The surface that the binder covered on the RNA-binding protein KhpA took in two helices, the glycine-rich loop between them and the neighbouring strands. It offered exposed backbone, a hydrophobic patch and several positively charged side chains. The binder was an antibody Fv, with residues numbered sequentially along each chain.

Target sequence: MEQLISYIVKSLVDNPEKVEITTENESEKVVIVRVVVDPSDLGKVIGKGGKIANSIRTIIKSASAKSGRRFIVKISE

Starting antibody: VH: EVQLVESGGGLVQPGGSLRLSCAASGFTLKEYYIHWVRQAPGKGLEWVAATRPYYGDTTYADSVKGRFTISADTSKNTAYLQMNSLRAEDTAVYYCARLNLFGIIDNEYWGQGTLVTVSS VL: DIQMTQSPSSLSASVGDRVTITCRASQSIDDQFAWYQQKPGKAPKLLIYSDDILESGVPSRFSGSRSGTDFTLTISSLQPEDFATYYCQQDYSGYTFGQGTKVEIK

Predicted complex (target, then binder):
Amino acid sequence: MEQLISYIVKSLVDNPEKVEITTENESEKVVIVRVVVDPSDLGKVIGKGGKIANSIRTIIKSASAKSGRRFIVKISE
Amino acid sequence: EVQLVESGGGLVQPGGSLRLSCAASGFTLKEYYIHWVRQAPGKGLEWVAATRPYYGDTTYADSVKGRFTISADTSKNTAYLQMNSLRAEDTAVYYCARLNLFGIIDNEYWGQGTLVTVSS
Amino acid sequence: DIQMTQSPSSLSASVGDRVTITCRASQSIDDQFAWYQQKPGKAPKLLIYSDDILESGVPSRFSGSRSGTDFTLTISSLQPEDFATYYCQQDYSGYTFGQGTKVEIK
């Protein structure tokens, strides 16, 4: 899952080398994936009206549906 | 540290105007949705408006459309709420906030609020 | 607009009680749901987002759940600092808060 999120985010930003990803288990069934991007790239990941961020959320939900775990993506600068 | 500080509240006559400011520190304001949420004395929370300065998109509650304008000055890292044609029902504490967009944006922050009183 | 209907509007409870507050959305909002706590004279504080994920620093006695469009906040053992007003909120389409639930000391 982390590799999928990494691939998506790095394809959206101008500074892929500054993308940092950390993972934590919130519970047995919930995983939080924290993605730090360069401040200049945050807008590209969120998108107008939040549409890109919401698309990322939807893709992750679909990709993780069979894993039995819920992945929550958190994006920050 | 992330902080949001509201200012510009006060007493104003019905039909008057007032501009609220929300000074942000610890993050780049233009990259986030910034919200205004108000609370009339003894009442619940009411969302008012949001903007994301990066694209300049804005949204407003029906109760304030045409009267209020949300904006930002990215060079000052500050958001604004221009309130025109004020009515008694606009009396409230006004908070600015960086809310958690679709659960995706890490952490949520609120200011301390600024009081607006619309009274004759 | 999406309506968020909280119940009860107020309740009285003692320290140590289990407290349950409910919120119903007028349509499906997926998991775009949050619970807030507000104490008098203070800004609201996010407790729970995405139905059941605790915000950082929120005690584990708070929990959330969802069944369809019905959302529940539970405080497993009420503490003195938990006497406050609680609001639900959706961000699926626009932003709407519930009318609030005041939790008072018995």

All structures and effects on binding described here came from prediction, and none was measured in a laboratory.

At the start, heavy-chain CDR-H1 and CDR-H2 lay over the target from L42 to G50, while CDR-H3 made backbone hydrogen bonds with its strand at K74 and I75. Light-chain aspartates formed salt bridges with target R57, K61 and R70. Each new design was made from the best design so far and compared with it.

The first swap, heavy-chain N100Y, left predicted affinity about level and was not kept. Asparagine and tyrosine alike only grazed target K74. That lysine traded hydrogen bonds to the CDR-H3 backbone for contacts with heavy-chain D106 and light-chain Y49, apparently an even exchange.

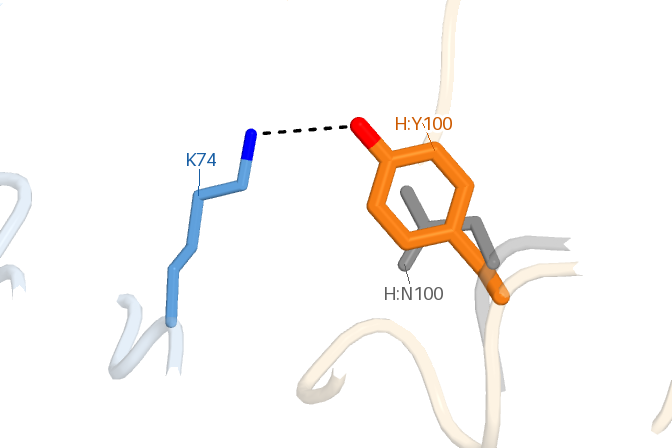
Heavy-chain N100Y beside target K74, with the old side chain in gray, the new one in orange and the target's residues in blue. These views use one predicted model apiece and draw its polar contacts as dashes; the text counts only contacts that most of the models share.

Heavy-chain D57Y gave a poorer predicted binder. The aspartate had hardly reached target G49, whereas the tyrosine rested against it. The contacts did not explain the decline, but they showed that touching more of the target need not help.

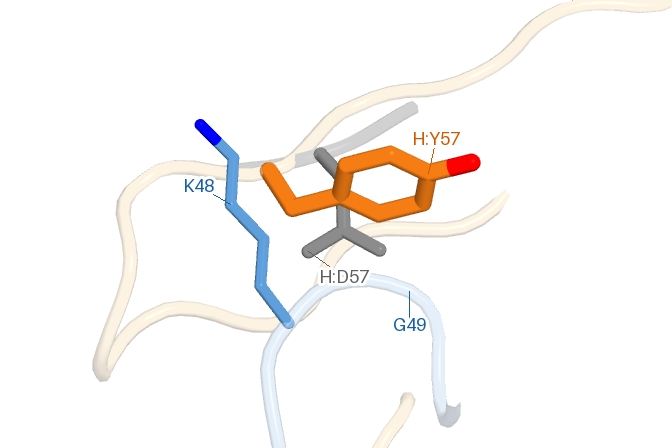
Heavy-chain D57Y with target K48 and G49.

With heavy-chain Y55P, the prediction hardly moved. The tyrosine had covered target G47 and K48, and proline made no lasting contact. This ring therefore seemed dispensable, although removing it brought no advantage and the swap was dropped.

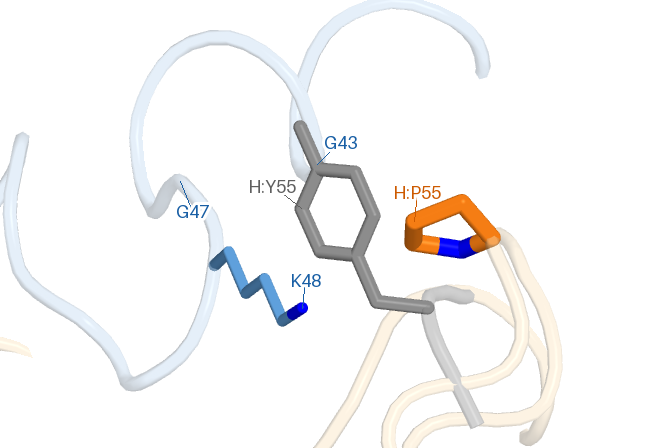
Heavy-chain Y55P with target G43, G47 and K48.

Next door, heavy-chain Y54I came out behind in the prediction. The tyrosine had lain against target G43, where the absence of a side chain lets a ring approach the helix backbone. Isoleucine lost that contact, and heavy-chain Y33 lost its hydrogen bond to target G50. Either change may have contributed.

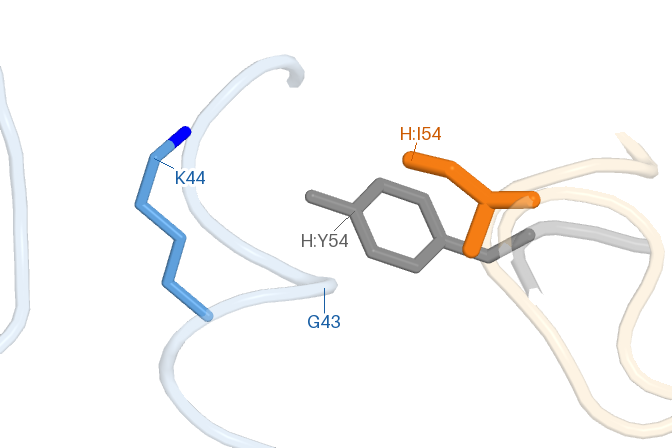
Heavy-chain Y54I with target G43 and K44.

Heavy-chain E31L/Y55Q was predicted to diminish binding. The glutamate had leaned on target L42 and hydrogen-bonded to the G43 backbone. Leucine, whose side chain cannot form such a bond, moved to target P39, while the glutamine only skimmed G47 and K48. Since position 55 had tolerated proline, the glutamate was the likelier loss, though neither swap was tested alone.

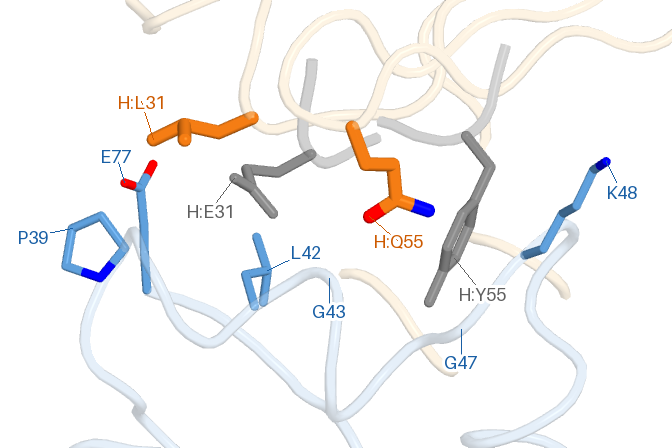
Heavy-chain E31L/Y55Q with target P39, L42, G43, G47 and K48.

Predicted affinity fell with heavy-chain D57N/D106Y. Position 57 stayed at the fringe of target G49. D106, however, had formed a salt bridge with target R34, packed against K74 and bonded backbone to backbone with I75, and tyrosine preserved none of this. A small acid plausibly suited this basic spot better than a bulky neutral ring.

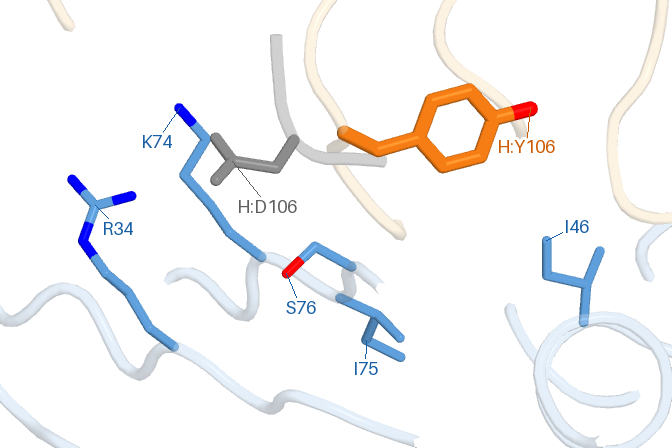
Heavy-chain D106Y with target R34, I46, K74, I75 and S76.

The light-chain design Y49K/L54F was inferior by the score. Y49, a framework residue, had supported the side chain of target K74, whereas lysine made no stable contact and would bring like charge to the area. Position 54 lost only a faint touch on target E26, so the tyrosine probably mattered more.

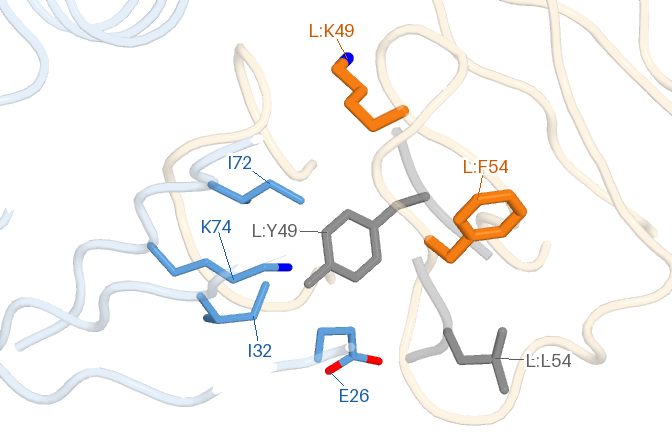
Light-chain Y49K/L54F with target E26, I32, I72 and K74.

Heavy-chain I105P made a poorer predicted binder. Isoleucine had packed against target I46 and hydrogen-bonded to K74 through its backbone, while proline merely brushed I75. Heavy-chain E31 and R52 also lost their bonds to target G43. Proline restricts the backbone and lacks an amide hydrogen, so it may have unsettled the fit beyond its own site.

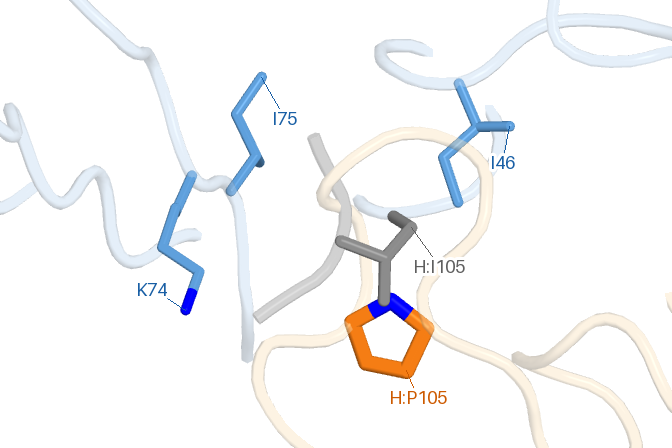
Heavy-chain I105P with target I46, K74 and I75.

Heavy-chain I104L together with light-chain D30I was predicted to diminish binding. Leucine kept the backbone bond to target I75 and the contact with A53, but exchanged packing on R57 and I75 for V73. The light-chain swap removed salt bridges to target R57 and K61. Either altered packing or lost charge pairing could have been responsible.

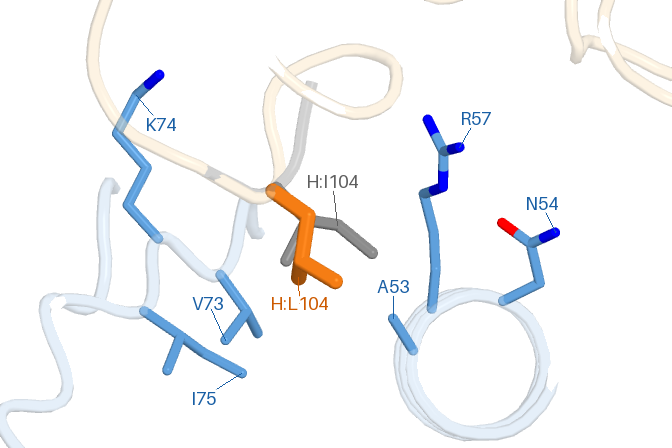
Heavy-chain I104L with target A53, R57, V73 and I75.

Light-chain D51Y came out about even in the prediction and was set aside. The aspartate had no consistent partner, while tyrosine both packed against and hydrogen-bonded to target R70. These additions apparently counted for little at an arginine already paired with light-chain D52.

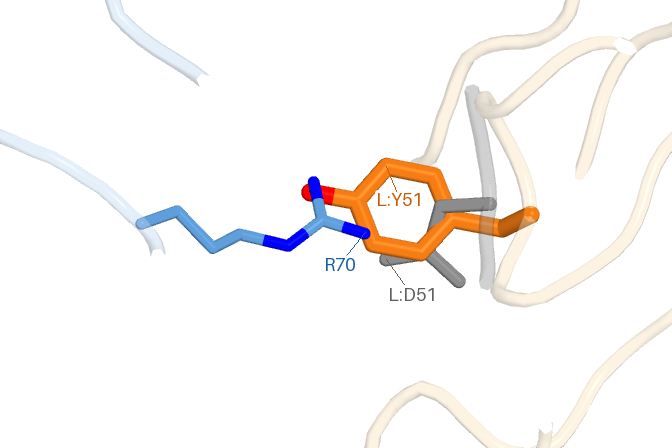
Light-chain D51Y with target R70.

For heavy-chain I104D/I105L, predicted affinity fell. Aspartate retained the backbone bond to target I75 but gave up the packing on A53, R57 and I75, and leucine sat only loosely near I46. Heavy-chain D106 lost its own backbone bond to the strand. A charge probably suited the hydrophobic patch poorly, though the second swap shared the suspicion.

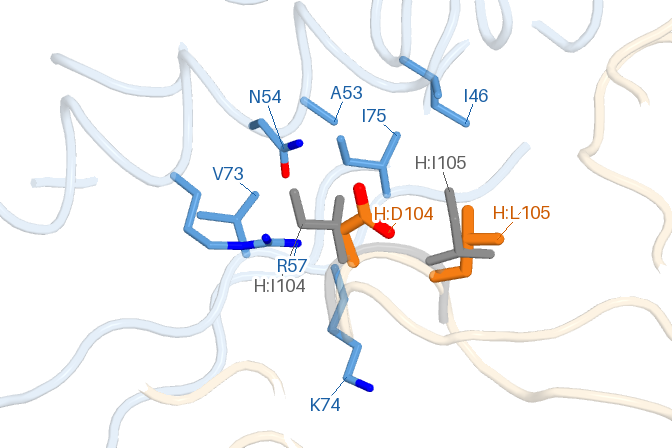
Heavy-chain I104D/I105L with target I46, A53, R57 and I75.

Combining heavy-chain Y54T with light-chain D51Q left predicted binding essentially unchanged, and neither was retained. Threonine lost the contact with target G43, while glutamine settled against R70. The effects may have cancelled, or the missing ring alone may not have explained the earlier Y54I result. Heavy-chain Y33 kept its bond to target G50 this time.

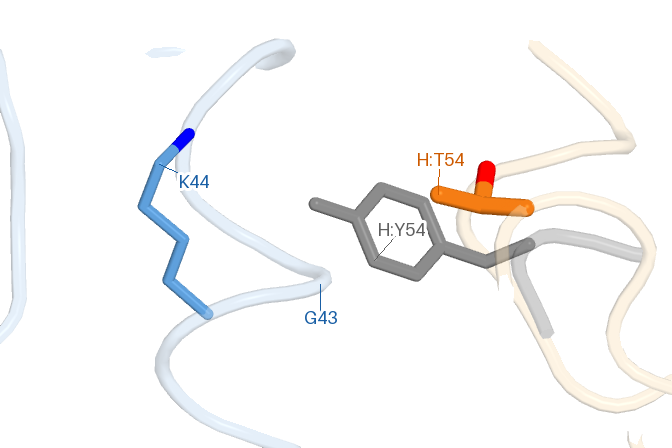
Heavy-chain Y54T with target G43 and K44.

Heavy-chain R52Q was a far better predicted binder and became the best design so far. Arginine had hydrogen-bonded to the backbone of target G43 and G47 and packed against G43 and I46. Glutamine touched these only lightly, while heavy-chain L101 now reached target I46. One reading was that the long, charged arginine had crowded the site or been costly to bury near target K44 and K48, outweighing its hydrogen bonds.

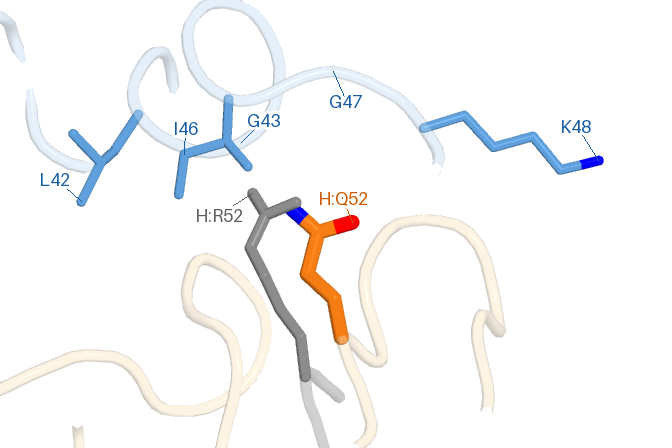
Heavy-chain R52Q with target G43, I46, G47 and K48.

On that background, heavy-chain I104F with light-chain D51A was predicted to boost binding, and both swaps were carried forward. Isoleucine had been touching target A53 and I75. Phenylalanine added V45, I56, R57 and V73 while preserving the backbone bond to I75, although heavy-chain F102 left target G50 and N54. The alanine shed only a glancing contact with R70. Fuller occupation of the hydrophobic patch was the likely benefit, but it was not isolated.

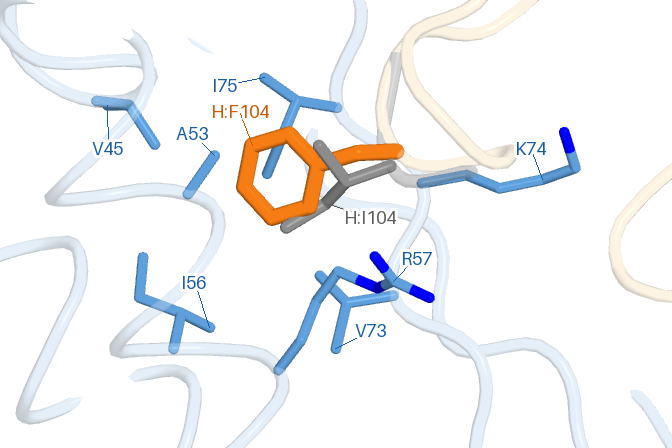
Heavy-chain I104F with target V45, A53, I56, R57, V73 and I75.

Heavy-chain Y32R/Y33R came out behind the best design so far in the prediction. R32 stayed on target L42 and turned a hydrogen bond with E77 into a salt bridge. R33 still touched I46 but lost the tyrosine's packing on G49 and its bonds to the G49 and G50 backbone. The weaker hold on the loop, or extra positive charge facing a basic surface, may have outweighed the new salt bridge.

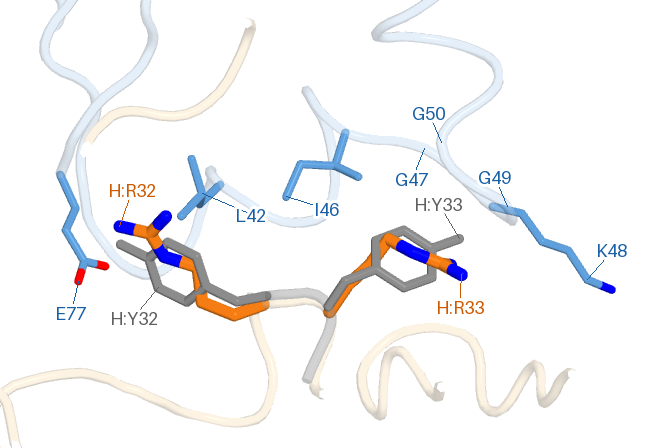
Heavy-chain Y32R/Y33R with target L42, I46, G49, G50 and E77.

Predicted affinity fell sharply with heavy-chain Y55I/F102I. I55 still covered target G47 and K48 and also reached G43. At 102, the ring's packing on target R57 gave way to a backbone hydrogen bond, and heavy-chain Y33 lost contacts with G49 and G50. Given the earlier tolerance at 55, losing F102 was a reasonable suspect, but the pair could not be separated.

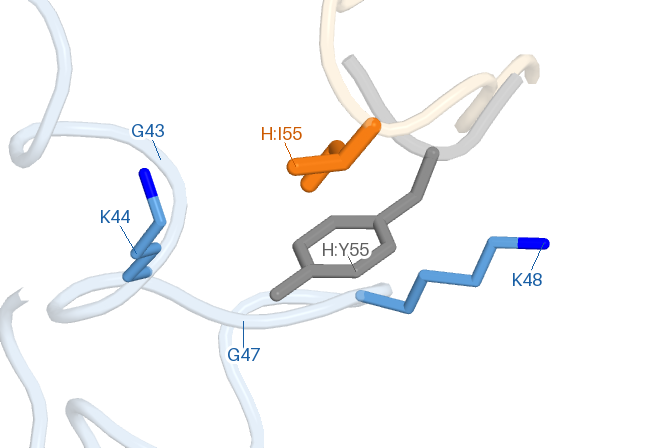
Heavy-chain Y55I with target G43, K44, G47 and K48.

Heavy-chain I105V with light-chain L54K was inferior by the score. Valine still packed against target I46, and lysine, like leucine, scarcely met E26. Apart from heavy-chain Y54 leaving target G43, little changed, so the contacts offered no clear explanation.

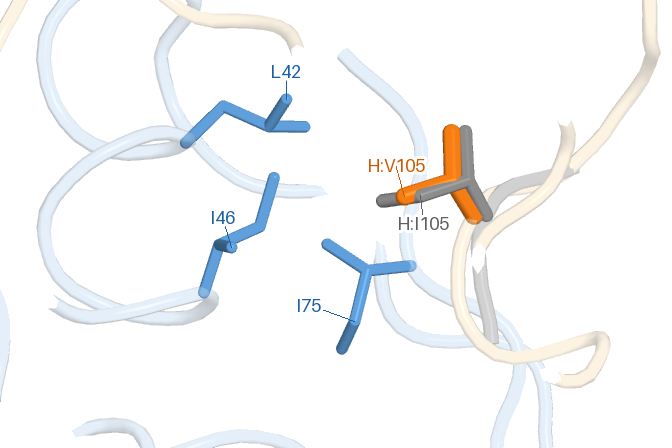
Heavy-chain I105V with target L42, I46 and I75.

Heavy-chain D57T plus light-chain Q32Y came out ahead in the prediction, and both were kept. Threonine exchanged a hydrogen bond to the target G49 backbone for packing on K48, and heavy-chain Q52 gained bonds to the G47 and G49 backbone. The light-chain tyrosine stayed against target R57, as glutamine had, and added hydrogen bonds to N54 and R57. Better polar pairing at either site could have supplied the gain.

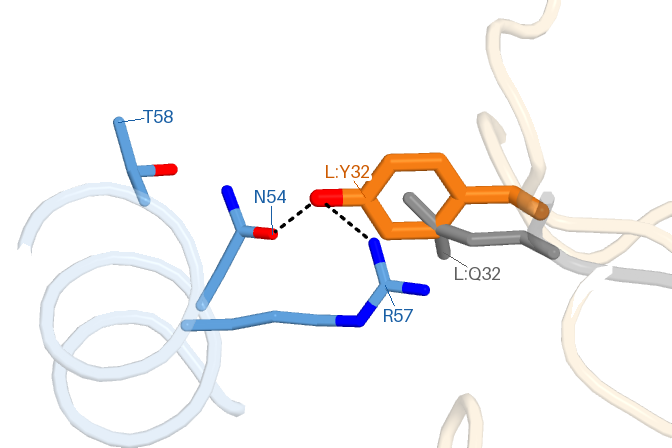
Light-chain Q32Y with target N54, R57 and T58.

That design was the best overall, carrying heavy-chain R52Q/D57T/I104F and light-chain Q32Y/D51A. It was a far better predicted binder than the starting antibody, and its interface was modelled with confidence.

Final antibody: VH: EVQLVESGGGLVQPGGSLRLSCAASGFTLKEYYIHWVRQAPGKGLEWVAATQPYYGTTTYADSVKGRFTISADTSKNTAYLQMNSLRAEDTAVYYCARLNLFGFIDNEYWGQGTLVTVSS VL: DIQMTQSPSSLSASVGDRVTITCRASQSIDDYFAWYQQKPGKAPKLLIYSADILESGVPSRFSGSRSGTDFTLTISSLQPEDFATYYCQQDYSGYTFGQGTKVEIK

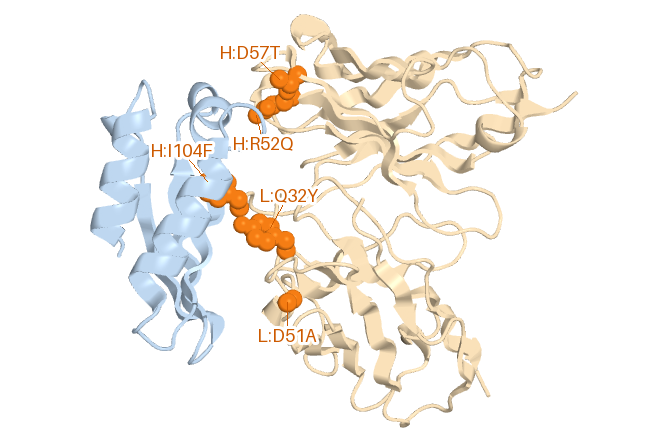
The whole final complex, with the target in pale blue, the binder in pale orange and the side chains that differ from the start as orange spheres.

Taken together, the predictions favored a CDR-H3 that bonded to the target backbone at I75 and filled the patch around V45, A53, I56 and I75 with an aromatic side chain at heavy-chain 104. Around it, they favored keeping heavy-chain F102 against target R57, I105 against I46 and the acidic D106 against R34. Along the target's G43 to G50 stretch, they favored neutral hydrogen-bonding residues, most clearly glutamine at heavy-chain 52, with Y33 and T57 nearby and the acidic E31 near G43. On the basic side, the preferred designs had light-chain aspartates at 30, 31 and 52 facing target R57, K61 and R70, with tyrosines at 32 and 49 against R57 and K74. Many of these preferences rested on paired swaps or simply on contacts that persisted.

The predictions argued against arginine beside the glycine-rich loop, proline at heavy-chain 105 and tyrosine at heavy-chain 57. Less directly, they discouraged a charge in the hydrophobic patch and the removal of acids that formed salt bridges. Extra bulk at heavy-chain 100 or light-chain 51 brought no predicted benefit.